Q: What is the target, and where does the binder sit?

A: It is a bacterial DUF4905 domain-containing protein, possibly just one domain of it. The site is mostly loops and strands, with aromatic patches among charged residues.

Q: The target sequence is: MKLKKNYIHSNKRQIFRLIPTDTDKLIIEERETDKKQAFFNCLNIESGKKIFNDFQLDEKYWVGIEDTYRDVIFFHKFGKPDLPQHHGIIAFDINLQKTLWENEEHSFLFIKEGKVYSYRQKFEGREFFTIDWQTGKVMEELGTDAASLNLIREEVIASKYISGYKFPEVYDQSAGLNNNADEILKTLREKHLITGKIEFVLMNDLLMFNFHEIAGRNLLNNIFKAVDLSNEKYILEEALNSGTQAFAPDSFFVKDDLLFLLIDRTKLGVYKIINNIVQ

The starting design, a helical minibinder of 71 residues, is: RRRRLSFLDRQAARSEAEMFFSALADKDDDDPDDPEKFARALIARFKERYGDEYADEIRRTYDRFERRIRR

Structure prediction before any mutation:
Amino acid sequence: MKLKKNYIHSNKRQIFRLIPTDTDKLIIEERETDKKQAFFNCLNIESGKKIFNDFQLDEKYWVGIEDTYRDVIFFHKFGKPDLPQHHGIIAFDINLQKTLWENEEHSFLFIKEGKVYSYRQKFEGREFFTIDWQTGKVMEELGTDAASLNLIREEVIASKYISGYKFPEVYDQSAGLNNNADEILKTLREKHLITGKIEFVLMNDLLMFNFHEIAGRNLLNNIFKAVDLSNEKYILEEALNSGTQAFAPDSFFVKDDLLFLLIDRTKLGVYKIINNIVQ
Amino acid sequence: RRRRLSFLDRQAARSEAEMFFSALADKDDDDPDDPEKFARALIARFKERYGDEYADEIRRTYDRFERRIRR
């Protein structure tokens, strides 16, 4: 097993979200909270080639991403003043780099098979609809039964995150790992002043993990390591965060054959996982 | 019986919470007179819309901003 560095992305802003598409794109949401600016970037997920960078909507801050479908991003706005409710749908095409349609009356629920499931809030409750993902045309009126739609939403979410993702799990000694991986993780606390959890992904013979260690009075370092279990060789070591006062949550994940490292919340390192199996 | 919040859903939750709590910490004019009450209202709305694990993620994000909000 080998790790090849594919690219590093940084605009020197805080990275708020990483959103891989079901195609070959990676959306990166960045913000300057002190200046109330949100910036959206799009890369080819494997190569890091920029498709667009520093993109902003007319609303510069009070927007976010509900989901993507193919190469379309579905943005939302927020209700004013200061309400956490998502409101409105803006469908943006990555390849055309333009808005396909906008609906200011509906709120997004989920997308399935080219249908945007949405609702309109009324005094007496919610009315549910489907909208064509490319045209924004309201296609179906679904009535007011939220329970059946929630079941469909659960299936969509489950199938989305099963495909191709490996997210870190918390290590505990009952996990049933193979002897080599368990031995490495078990002995980490003997070698390091670890506080909090050890999180890992095991992928064939590649063991990837992070932990926080004490770096001084009330300071932590978040350390990432990758080990080839077939020869117990450390093939990557990175300080993901240095001298922080809080744990850095969710600092790495794998999608397909790509490893994503969040470094100081301003930099994204992407590595290709190379399997040495020759037959 | 609770749906586990995925890595990316947790990231979305923290992102949205940070937007609101940083604005609350930076507030200059008006109010709320009780920022902790406002933060609890936000957490309650996220719980209603997205479930308990999402609300717990928002609460953890509030804890990171608490000192600045209370000033």

What's Q11S/E18D in the binder likely to do to binding?

A: Likely diminish it. All effects on binding described here come from structure prediction, not from experiments. In the starting design, our first reference, Q11 on the first helix lies against target F16 and R17 and hydrogen-bonds to the L18 backbone. Serine trades all that for a bond to the F16 backbone. D18 keeps the glutamate's contact with target F16 and its salt bridge to R265. The shorter reach at position 11 may be the cause, but neither substitution is isolated.

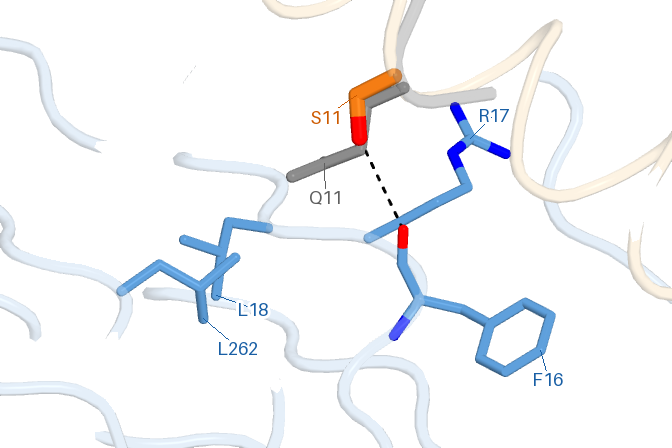
Q11S near target F16, R17 and L18, with the old side chain gray, the new one orange and target residues blue. Throughout, dashed lines are the polar contacts of just the one model drawn; the discussion ignores those that don't recur across predictions.

Q: Does A12P/R14A do anything to binding at all?

A: Yes, it is predicted to weaken it greatly. In the reference, A12 touches target R17, while R14 rests on target P249 and forms a salt bridge with D250. The variant has no reliable pose, so its contacts are unknown. Proline could disrupt the first helix, and alanine cannot pair with a charge. Either might be responsible.

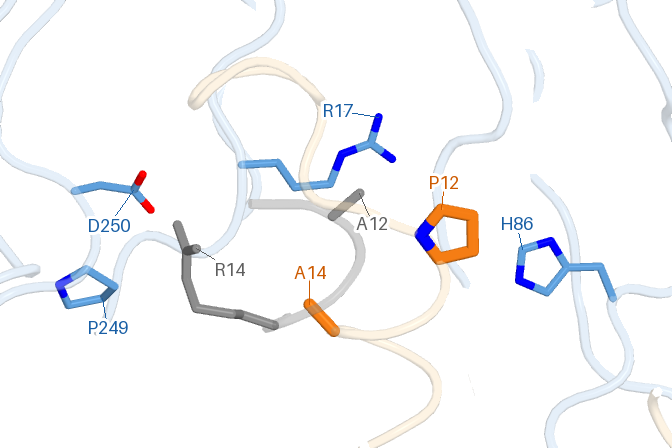
A12P and R14A with target R17, H86, P249 and D250.

Q: Label the E18A/M19Q variant as gain, loss, or neutral for binding.

A: A predicted loss. A18 still touches target F16 but gives up the salt bridge to R265. Q19 keeps methionine's neighbours, target R31, Y61, W62 and F78, and adds hydrogen bonding to Y61. The missing charge pair could be costly, as could a polar amide in such aromatic surroundings.

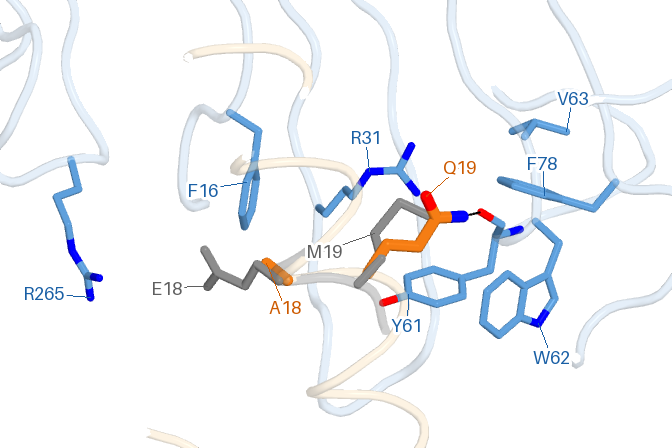
E18A and M19Q among target F16, R31, Y61, W62, F78 and R265.

Q: What's R49K likely to do to binding?

A: Likely nothing much. R49, on the second helix, hydrogen-bonds to target Y119 but sits near the like charge of R126. Lysine instead forms a salt bridge with target E66 and a backbone hydrogen bond with R153. The exchange seems about even, and the reference stays.

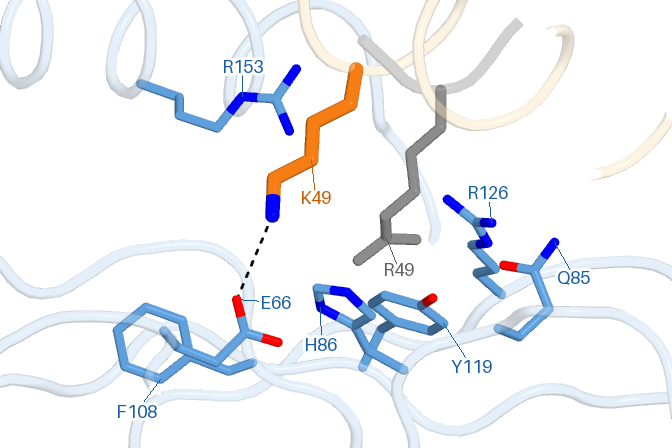
R49K with target E66, Y119, R126 and R153.

Q: Does S15L do anything to binding?

A: Yes, it is expected to weaken it sharply. S15, in the first helix, nestles against target F16 and R17. Leucine touches only F16, and binder Q11 loses its hold on target F16, R17 and L18. This suggests that a bulky side chain crowds the helix away from the strand.

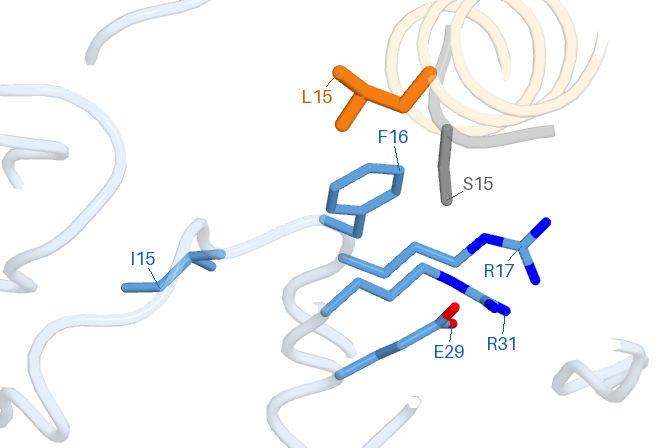
S15L beside target F16, R17, E29 and R31.

Q: Is the Q11H variant a gain, a loss, or neutral?

A: A predicted loss. Histidine stays against target F16 and bonds to the I15 backbone, but lets go of R17 and the L18 backbone. Serine loses those same contacts, so glutamine's long, flexible amide probably fits this strand better.

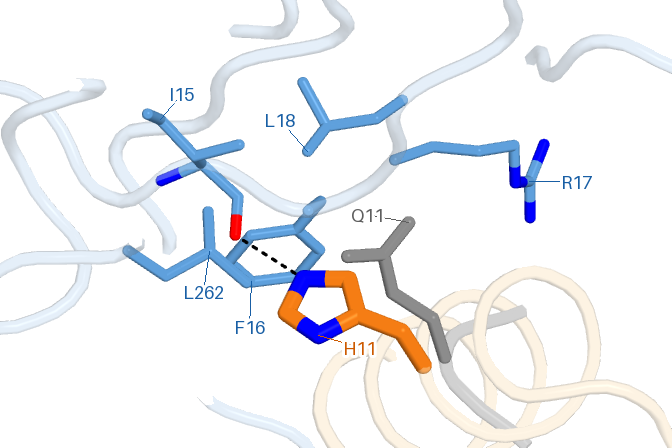
Q11H with target I15, F16, R17 and L18.

Q: What's R10V likely to do to binding?

A: Likely enhance it, and this design becomes the reference. R10, early in the first helix, forms a salt bridge with target D250, whereas valine makes no lasting contact. Nearby, binder L8 gains target P20 and F253, and S6 gains F167. Perhaps the helix settles better into this hydrophobic patch without the arginine, though the contacts at position 10 don't explain the gain.

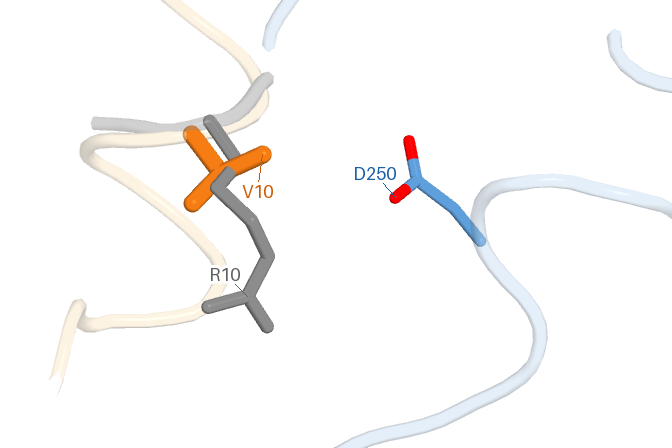
R10V and target D250.

Q: Does F7P/S15N do anything to binding?

A: Yes, it is predicted to weaken it severely. F7, at the start of the first helix, lies among target F167, D250, F253 and L262, and proline retains only F167 and D250. N15 gains a hydrogen bond to target R265 but loses R17. The pose shifts, and binder L8 leaves target Y161 and Y165. Both substitutions could contribute.

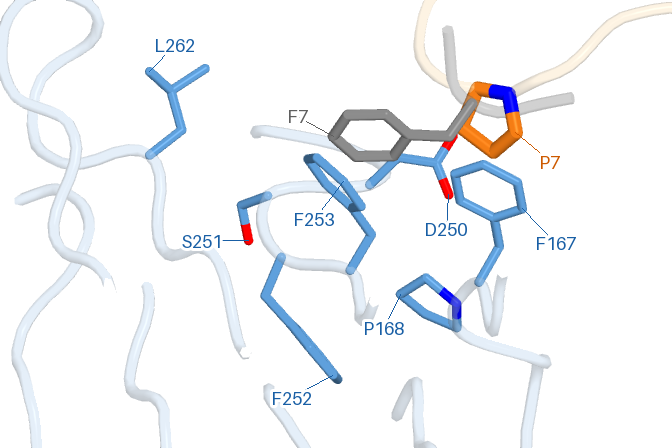
F7P among target F167, D250, F253 and L262.

Q: How would you label S6N/R45V: gain, loss, or neutral?

A: A predicted gain, so both substitutions join R10V in the reference. N6, in the loop before the first helix, touches target Y161 and F167 as serine does. V45, on the second helix, rests on target P84 as arginine does. Meanwhile, binder F7 gains target L18 and S251, and V10 reaches P249. Asparagine can cap a helix and valine suits a nonpolar proline ring, but the unchanged partners don't reveal which helps.

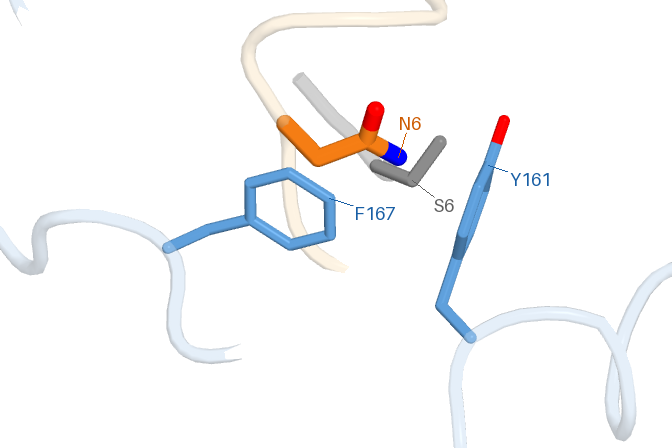
S6N against target Y161 and F167.

Q: What's S15N alone likely to do to binding?

A: Likely diminish it a great deal. In this reference, S15 touches target F16 and R17 and hydrogen-bonds to E29. Asparagine keeps F16 and bonds to its backbone, but loses R17 and E29. Leucine also loses R17, so size appears to be the problem, even for a polar residue.

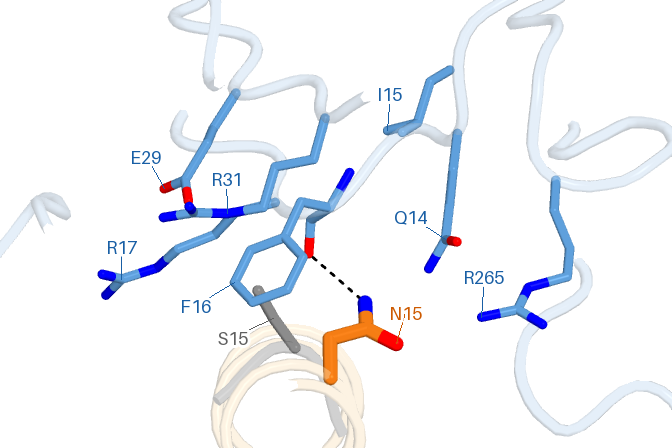
S15N near target F16, R17 and E29.

Q: Does R49K do anything to binding in this reference?

A: Yes, here it is predicted to weaken it greatly. R49 now lies on target H86 and hydrogen-bonds to both H86 and the P84 backbone. Lysine keeps H86 but loses the P84 bond, and binder F38 comes off target L83. Arginine's broad tip may hold this loop better. In the starting design it has other partners, which could be why the same substitution is neutral there.

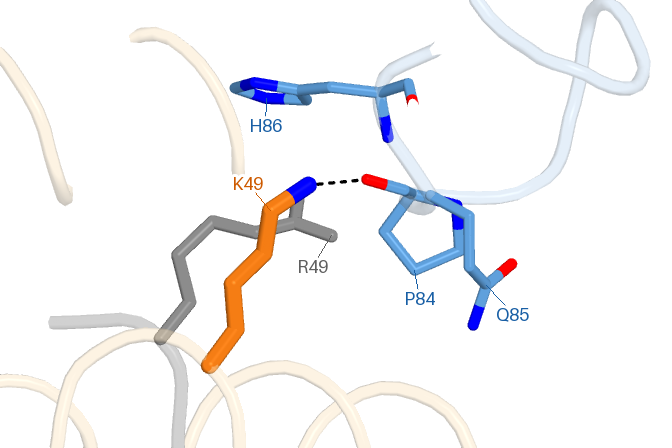
R49K beside target P84, Q85 and H86.

Q: Label F7P/R49K as gain, loss, or neutral.

A: A predicted loss. The reference's F7 is surrounded by target L18, F167, D250, S251, F252, F253 and L262, while proline reaches only F167. K49 again keeps target H86 without the P84 backbone bond. The drop is smaller than with R49K alone, which the contacts don't explain.

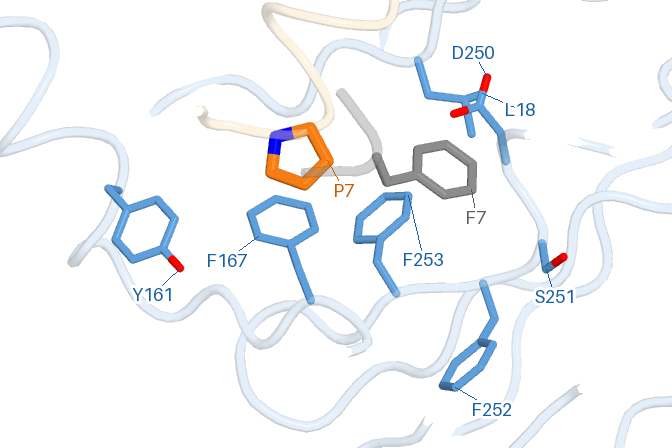
F7P with target L18, F167, D250, S251, F252 and F253.

Q: What's R49K/Y50F likely to do to binding?

A: Likely diminish it heavily. K49 loses arginine's hydrogen bonds and only grazes target H86 and R153. Neighbouring Y50 has no consistent target contact in the reference, and phenylalanine merely brushes R153. R49K alone already brings a large predicted loss, so Y50F's share is unclear.

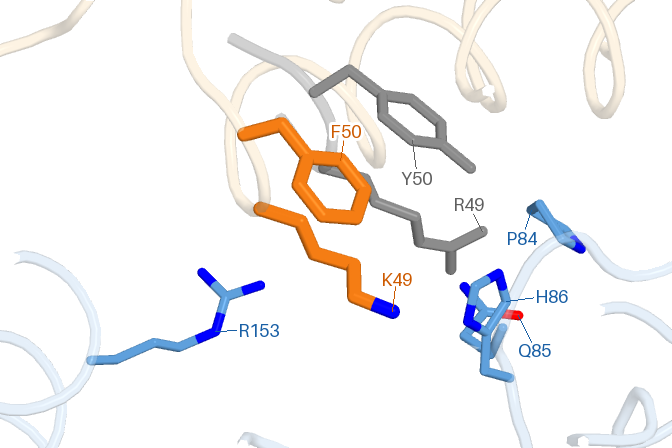
R49K and Y50F near target P84, H86 and R153.

Q: Does F7P by itself do anything to binding?

A: Yes, it is expected to weaken it. Of the whole pocket around F7, proline keeps only target F167. Binder L8 also loses target L18, and V10 loses P249. Proline is often tolerated in a helix's first turn, so the likelier cost is the missing aromatic ring.

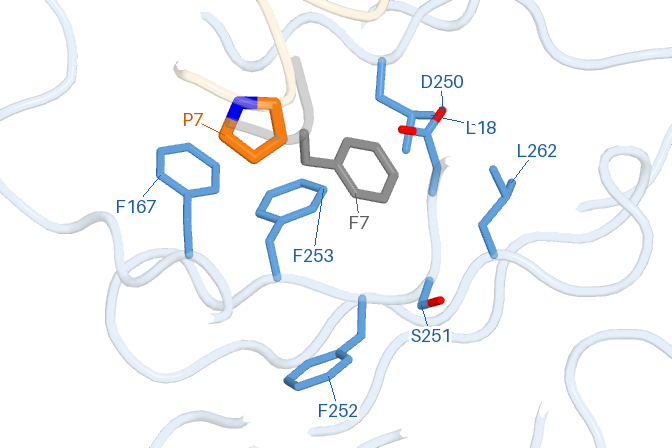
F7P amid target L18, F167, F252, F253 and L262.

Q: Which design comes out best overall?

A: S6N/R10V/R45V. It is predicted to bind far better than the starting design, and its interface is modelled with confidence. Its sequence is: RRRRLNFLDVQAARSEAEMFFSALADKDDDDPDDPEKFARALIAVFKERYGDEYADEIRRTYDRFERRIRR

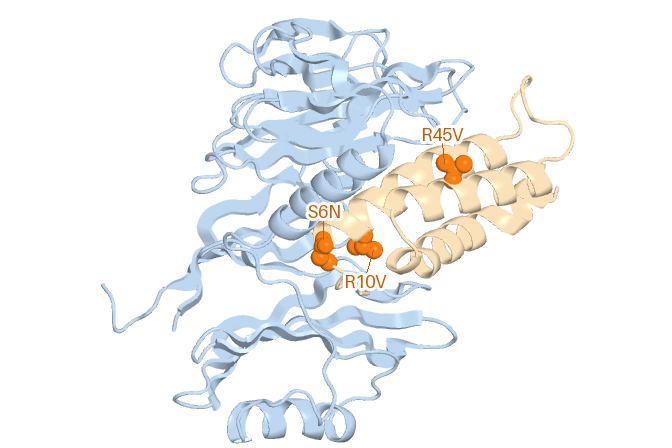
The final complex, with the target pale blue, the binder pale orange and side chains that differ from the start as orange spheres.

Q: What does this target want from a binder?

A: The predictions favor a first helix with a large aromatic at position 7, filling the pocket around target F167, F252 and F253. Along the target strand from F16 to L18, they favor glutamine at binder position 11 and a small serine at 15. On the second helix, they prefer arginine at 49 where it can bridge target P84 and H86. Valine outperforms arginine at 10, while N6 and V45 are supported only as a pair.

Other binder contacts look worth keeping, though none is tested alone. Hydrophobic L8 lies on target Y161 and Y165, and M19 and F20 cover target W62 and F78. Charged R14 and E18 pair with target D250 and R265.

The predictions argue against bulk at position 15, histidine at 11, proline at 7 and, in the final design, lysine at 49. They also disfavor the combinations Q11S/E18D, E18A/M19Q and especially A12P/R14A.